The starting design is a 93-residue minibinder against the flagellum biosynthesis repressor protein FlbT.

Target: MALKLTLKPDEKIIVNGCEMRNSSRRHVMIIESHADVVRGHDLLDEGDAATPVSRVYYLIQCVLVRANLRDKLVPVIQKDLATLATIFGGSNLSQIFEAASFVSLSDYYKALRALRPVMRYEAELLTFKVGQAVRDDFDMPAPPAAAPAVSEYAR

Starting binder: MSEEERLMRIYKDWAIEVAIDALKKNGLFKPEDKLYYAKLESVEITDEGLSFRARVAVIKGKGLYVYDVEIILFPDGKASVRLVESKEFKLSQ

The two are predicted to dock like this:
């Protein structure tokens, strides 16, 4: 089954665990045989993996492209998934179990796919805009923690 | 890198610690609760001083509480801390 991919300039993708980046021009690529493809919008950079679910997703992404990391990272991934399974319920819990099963089978592509809905749900929980929220009307006491010793900020 | 980005790097650990300590002292983060997430989201240079926004998520039983905390660091080194918003999410469905 052929897959036609229209790649944006500089778009990064993963094809069967091979990390690739498009050049500065838009290109169309046809993959003639079966391939496990992760598009750029489903890839995390290290700086984007700030939440517990996104961190596990990023680790799985790492072992997908770098098999030499499996022995070190897979135990960490499974421990983190087990922790997440104690936190989430419902369909999210089912997706976490599915991801753990695929990690055990070394099917990291399917593990990523299983976690995407959980990662989207987590993002919805952890992000909201200031102007849309009802402020509490109390101040918390200022803690006694000392601020870093910084002379006036310099450029 | 902008000045705000530089200030975020310098103050990150301090601002997160201040936010968590304030939540603890106000009974919003109890000893049995678990920290899920903490991040310094922004810093703004204002006429009053440096204004920080930190987001802290705490597990309370089967619920997740997300706190949006403002910290103002005054030129004299004192700080004020204010809870801007809190929101509860049920983790069991």
């Amino acid at each position: 089954m052929a897959l036609k991919l229209t790649l944006k300039p500089d778009e990064k993708i993963i094809v069967n665990g091979c990390e690739m980046r498009n050049s500065s021009r838009r290109h169309v690529m046809i993959i003639e045989s079966h391939a496990d493809v992760v598009r750029g919008h489903d890839l995390l950079d290290e700086g984007d993996a700030a939440t517990p679910v996104s961190r596990v997703y990023y680790l799985i992404q790492c072992v997908l492209v770098r098999a030499n990391l499996r022995d070190k990272l897979v135990p960490v991934i499974q421990k983190d998934l087990a922790t997440l399974a104690t936190i989430f319920g419902g369909s999210n819990l089912s997706q976490i179990f599915e991801a753990a099963s695929f990690v055990s089978l070394s099917d990291y592509y399917k593990a990523l796919r299983a976690l995407r809905p959980v990662m989207r749900y987590e993002a919805e929980l952890l992000t909201f805009k200031v102007g849309q929220a009802v402020r509490d009307d109390f101040d918390m006491p200022a803690p006694p923690a000392a601020a870093p010793a910084v002379s006036e900020y310099a450029r | 890198m902008s000045e705000e980005e530089r200030l975020m790097r310098i103050y990150k650990d301090w601002a997160i610690e201040v936010a968590i300590d304030a939540l603890k002292k106000n009974g919003l983060f109890k000893p049995e609760d678990k920290l899920y997430y903490a991040k310094l989201e922004s810093v703004e240079i204002t006429d009053e001083g440096l204004s920080f926004r930190a987001r802290v998520a705490v597990i309370k039983g089967k619920g997740l509480y997300v706190y949006d905390v403002e910290i103002i660091l005054f030129p004299d080194g004192k700080a004020s801390v204010r809870l801007v918003e809190s929101k509860e999410f049920k983790l069991s469905q």

The binder's strands lie against target Ile87, Phe88, Leu125, Leu126 and Phe128, while its helix meets the target's C-terminal stretch. Binder Tyr36 hydrogen-bonds to target Glu122, and binder Arg55 to the target backbone. All structures and binding changes described here are computational predictions, unconfirmed by experiment. Residues belong to the binder unless assigned to the target.

## Candidate 1

The mutations are p.Asp21Asn + p.Tyr37Trp + p.Val81Ala. Asp21 grazes target Pro143, Tyr37 rests on target Ala50, Thr51 and Leu126, and Val81 contacts target Met140, sharing a backbone hydrogen bond.

Predicted affinity rises, making this the current lead. Trp37 retains target Thr51 and Leu126, Ala81 loses the hydrogen bond, and Asn21 has no lasting partner. The larger indole may cover its patch better, but its contribution is not isolated.

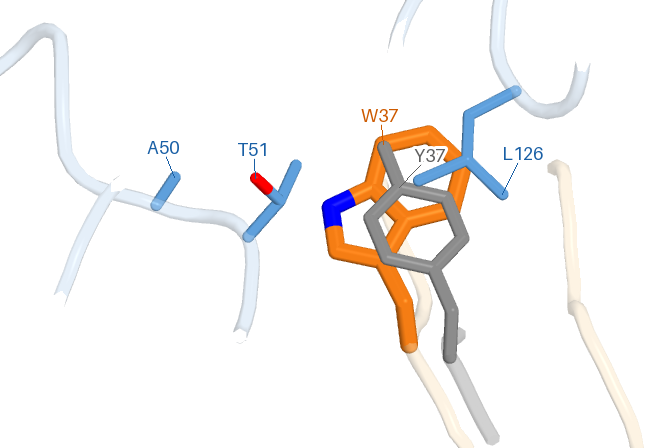
p.Tyr37Trp, old side chain gray and new orange, with target Ala50, Thr51 and Leu126 in blue. Only one of the repeated predictions is pictured each time, with dashes for its possible hydrogen bonds; the text counts only contacts that most of the models share.

## Candidate 2

In p.Asn26Phe + p.Arg55Glu + p.Leu83Ile + p.Gln93Asn, only Arg55 starts out firmly engaged, bonding to the backbone of target Leu126 and Phe128. Leu83 brushes target Phe138.

The candidate scores far below the lead, and no reliable binding mode emerges. Glutamate cannot donate hydrogen bonds to backbone carbonyls as arginine does, a plausible cause among the four changes.

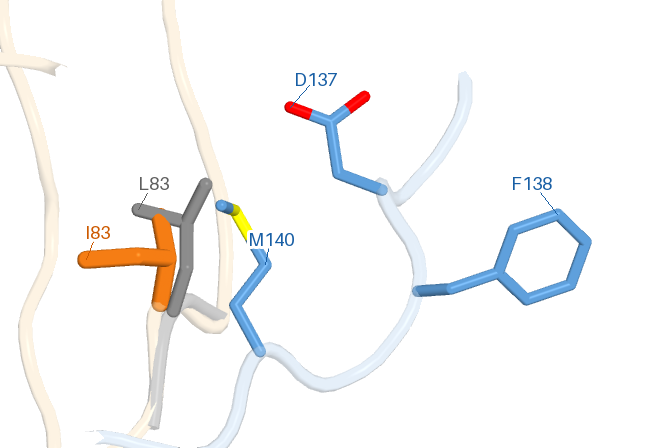
p.Leu83Ile, overlaid on the earlier pose, with target Asp137, Phe138 and Met140.

## Candidate 3

Mutation p.Phe89Lys replaces a ring lying against target Leu125 and Phe128.

The ranking is essentially unchanged. Lys89 touches target Leu125 and bonds to its backbone, while Arg55 loses its bond to target Phe128. Gains and losses may cancel, and the lead keeps phenylalanine.

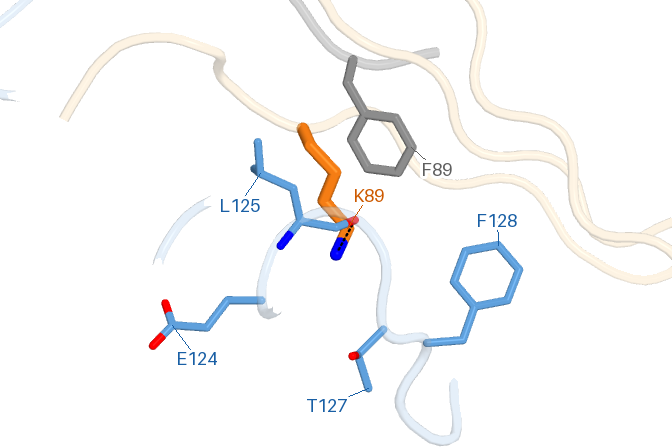
p.Phe89Lys with target Glu124, Leu125, Thr127 and Phe128.

## Candidate 4

Here the change is p.Leu7Tyr + p.Val18Leu + p.Phe89Leu. Leu7 meets target Tyr153, Val18 has no stable contact, and Phe89 spans target Leu125 and Phe128.

Predicted affinity falls. Tyr7 bonds to the backbone of target Tyr153 and Leu18 reaches target Met140, Pro141 and Pro144, but Leu89 misses target Phe128. Lysine lost that contact harmlessly, so the helix mutations may be responsible despite their added contacts.

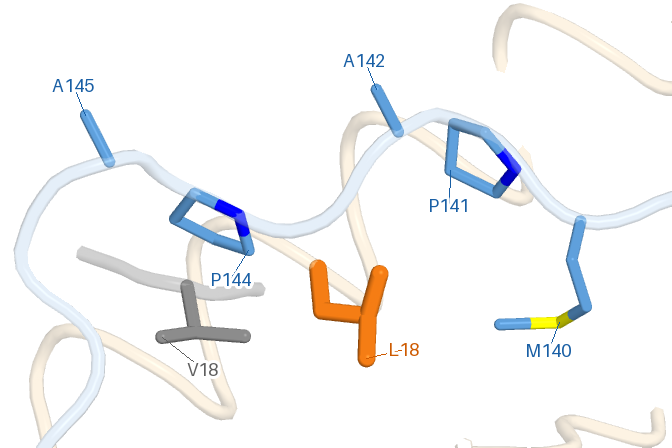
p.Val18Leu with target Met140, Pro141 and Pro144.

## Candidate 5

Mutation p.Ser80Ala removes a fourth-strand hydroxyl that has no regular target partner.

It scores level with the lead and is not retained. Ala80 only skims target Ala142, suggesting a peripheral position.

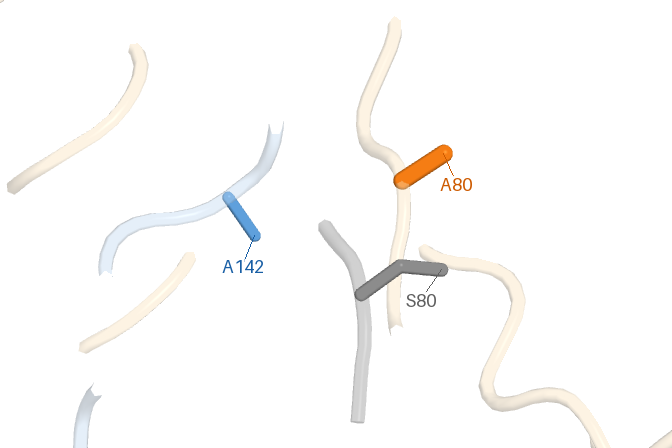
p.Ser80Ala with target Ala142.

## Candidate 6

This candidate carries p.Tyr36His + p.Leu83Val + p.Ser86Lys. Tyr36 nestles against target Pro52, Ile87 and Phe88 while bonding to target Glu122. Leu83 grazes target Phe138, and Ser86 is unengaged.

It ranks far worse and cannot be placed with confidence. Histidine, shorter and more polar, probably cannot both fill the hydrophobic site and reach the glutamate, although the other mutations may contribute.

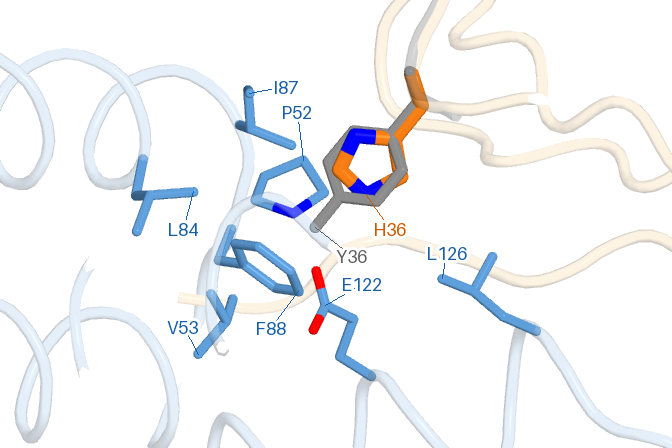
p.Tyr36His, overlaid on the earlier pose, with target Pro52, Ile87, Phe88 and Glu122.

## Candidate 7

Mutation p.Ala79Leu enlarges a fourth-strand residue that lacks persistent target contact.

Predicted affinity holds steady, so the lead stands. Leu79 reaches target Met140 and Pro143, while Arg82 approaches target Arg135. Charge repulsion might offset the added packing.

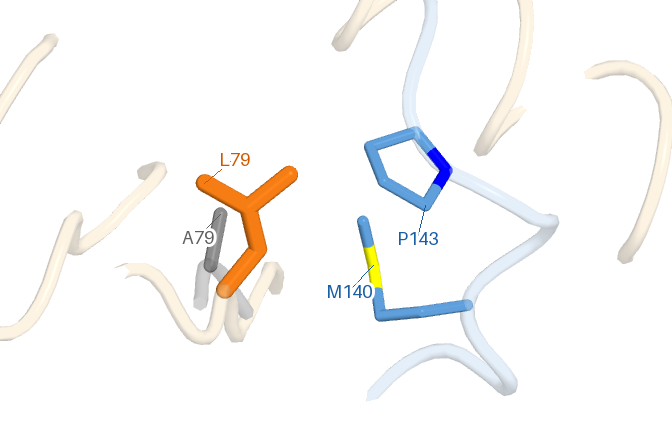
p.Ala79Leu with target Met140 and Pro143, the old binder overlaid on the new pose.

## Candidate 8

The combination p.Asn21Phe + p.Ala22Ile + p.Arg55Pro alters two unengaged helix residues and the arginine bonded to target Leu126 and Phe128.

It is predicted to destabilize the complex greatly. Pro55 still touches target Phe128 but makes neither hydrogen bond, and Phe21 and Ile22 find no partners. The missing bonds are a likely cause, and proline may also distort the second strand.

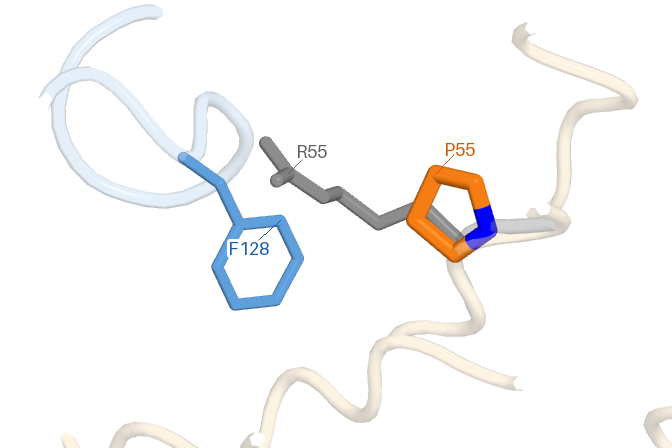
p.Arg55Pro with target Phe128, the old binder overlaid on the new pose.

## Candidate 9

The mutations are p.Trp37Ala + p.Arg53Asn + p.Val66Gln + p.Ala81Val. Trp37 covers target Thr51 and Leu126, and Val66 meets target Phe128. Arg53 and Ala81 make only glancing contact.

This ranks far below the lead, with no dependable pose. Removing the indole and making position 66 polar plausibly weakens two hydrophobic patches together.

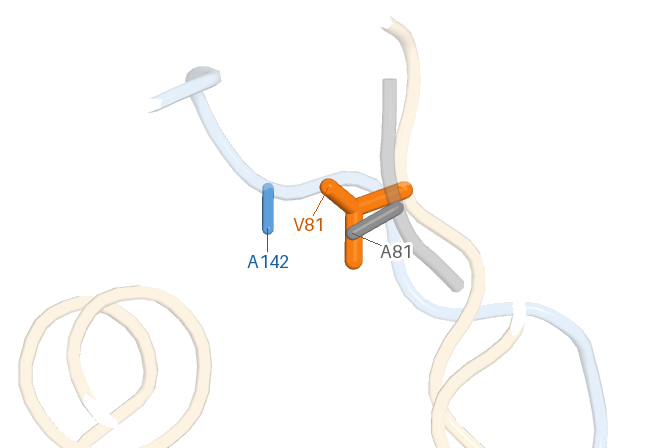
p.Ala81Val, overlaid on the earlier pose, with target Ala142.

## Candidate 10

In p.Arg55Tyr + p.Ile59Val + p.Lys87Leu, every original residue is engaged: Arg55 with the target backbone, Ile59 with target Ile87, and Lys87 with target Phe128.

Predicted affinity falls sharply, and the binder's placement becomes uncertain. Tyrosine probably cannot reproduce arginine's bonding, and valine offers less packing surface. Each Arg55 replacement so far fares badly, though always alongside other mutations.

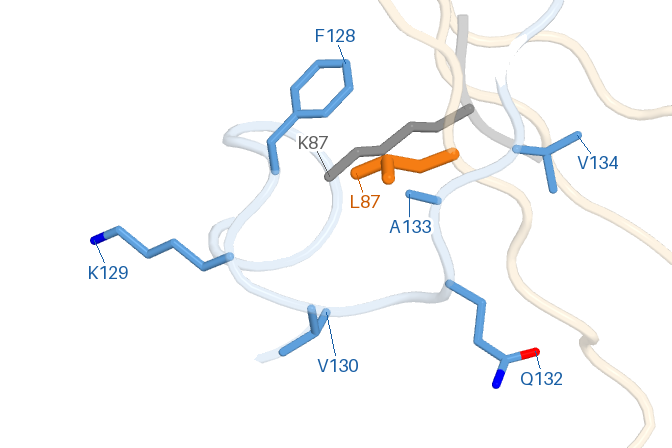
p.Lys87Leu with target Phe128, Lys129 and Val130.

## Candidate 11

Mutation p.Asn26Val changes a helix residue with no consistent target contact in the current lead.

The candidate ranks worse. The pose shifts, Val26 brushes target Asp136, and Arg6 and Tyr11 gain hydrogen bonds to target Tyr153 and Pro148, respectively. These contacts do not explain the decline, though β-branched valine may suit the helix poorly.

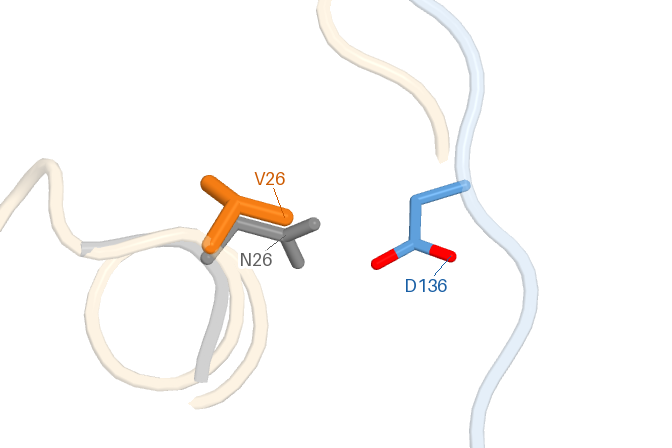
p.Asn26Val with target Asp136, the old binder overlaid on the new pose.

## Candidate 12

This candidate combines p.Arg6Glu + p.Ala38Gly + p.Glu85Ser + p.Ser92Gly. Glu85 contacts target Phe128 and Val130 and bonds to the backbone of target Gly131. Ser92 skims target Gly89 and Gly90, while Arg6 and Ala38 are unengaged.

The set is predicted to stabilize the complex and becomes the current lead. Ser85 keeps only slight contact with target Val130, but Gln93 gains a backbone hydrogen bond with target Gly90. Flexible Gly92 may let the tail settle there, although no single mutation can be credited.

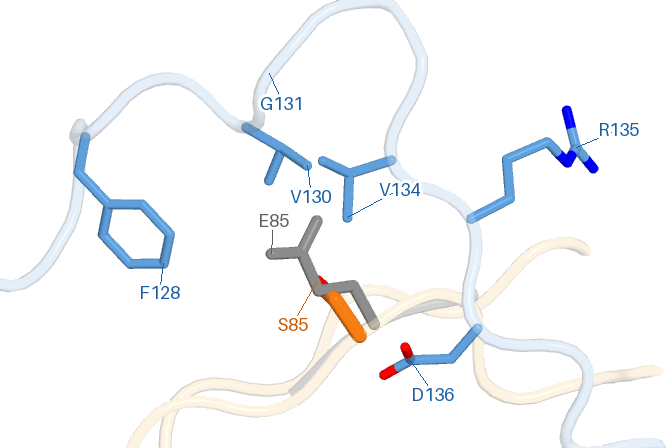
p.Glu85Ser with target Phe128, Val130 and Gly131.

## Candidate 13

Mutation p.Phe74Asn swaps a third-strand ring without a steady target partner for an amide.

It ranks about the same and is not kept. Asn74 grazes target Val150, Trp37 gains target Pro52, and Gln93 loses its backbone bond, perhaps an even trade.

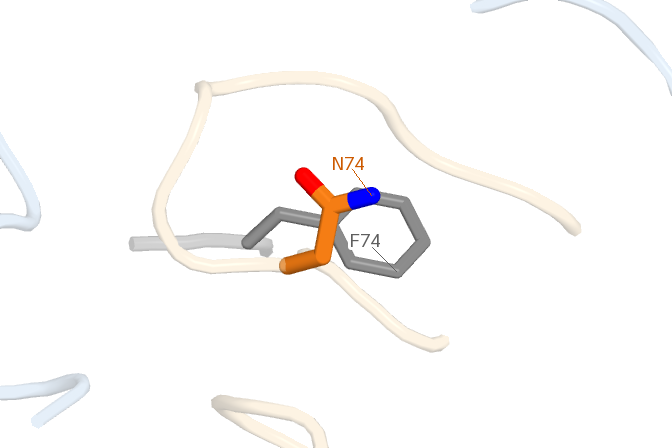
p.Phe74Asn, with no target residue near enough to draw.

## Candidate 14

Mutation p.Gly63Ser adds a small side chain at a third-strand position that makes no sustained target contact.

It scores above the current lead and replaces it. Ser63 remains off the interface, while Trp37 picks up target Pro52. That contact also appeared in candidate 13 without net benefit, so the cause is unclear; serine might steady the strand.

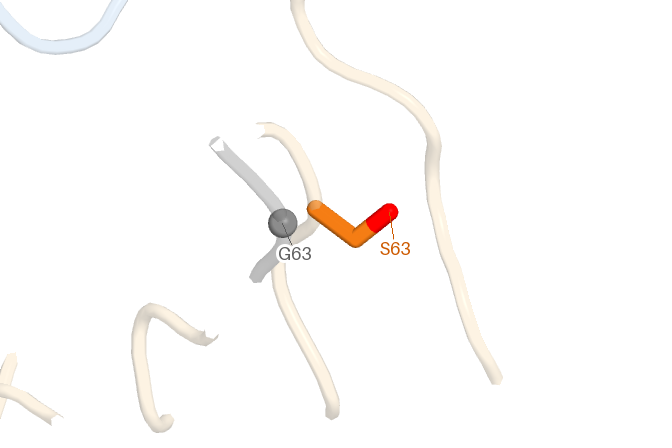
p.Gly63Ser, with no target residue within drawing range.

## Candidate 15

Mutation p.Phe74Ile puts a branched aliphatic chain in place of the unengaged ring.

Predicted affinity hardly moves, and the lead is unchanged. Ile74 also lacks a partner, and Arg82 no longer sits near target Arg135. Position 74 appears tolerant of both polar and nonpolar replacements.

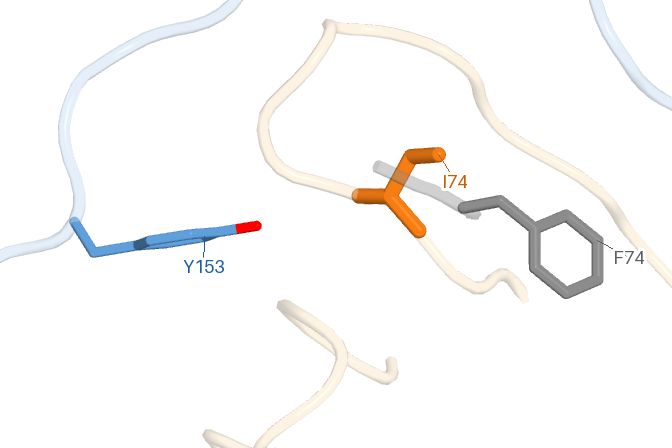
p.Phe74Ile, with no target residue close enough to show.

## The resulting design

The best design is candidate 14: MSEEEELMRIYKDWAIEVAINALKKNGLFKPEDKLYWGKLESVEITDEGLSFRARVAVIKGKSLYVYDVEIILFPDGKASARLVSSKEFKLGQ

It carries p.Arg6Glu + p.Asp21Asn + p.Tyr37Trp + p.Ala38Gly + p.Gly63Ser + p.Val81Ala + p.Glu85Ser + p.Ser92Gly and ranks far better than the start, with a confidently predicted interface.

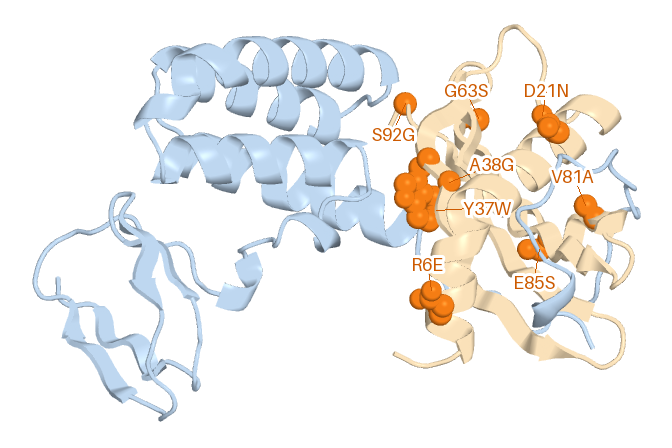
The final complex, target pale blue and binder pale orange, with side chains that differ from the start as orange spheres.

## What FlbT wants from a binder

The predictions favor aromatics on the first strand: Tyr36, combining hydrophobic packing with a bond to target Glu122, and Trp37 over target Thr51, Pro52 and Leu126. They also favor Arg55 as a donor to the target backbone. Nonpolar Ile59, Leu64, Val66 and Leu91 cover target Ile87, Phe88, Leu125 and Phe128, while position 89 accepts phenylalanine or lysine. On the helix, Tyr11 and Trp14 rest against target Pro148, though neither is tested.

Ser63 is favored without touching the target, and small residues at 85 and 92 accompany a predicted gain. Extra hydrophobic contact around target Met140 brings no evident benefit. The predictions argue against valine at 26 and, on the evidence of combined mutations, against replacing Tyr36 or Arg55 or stripping hydrophobic surface from positions 37 and 66.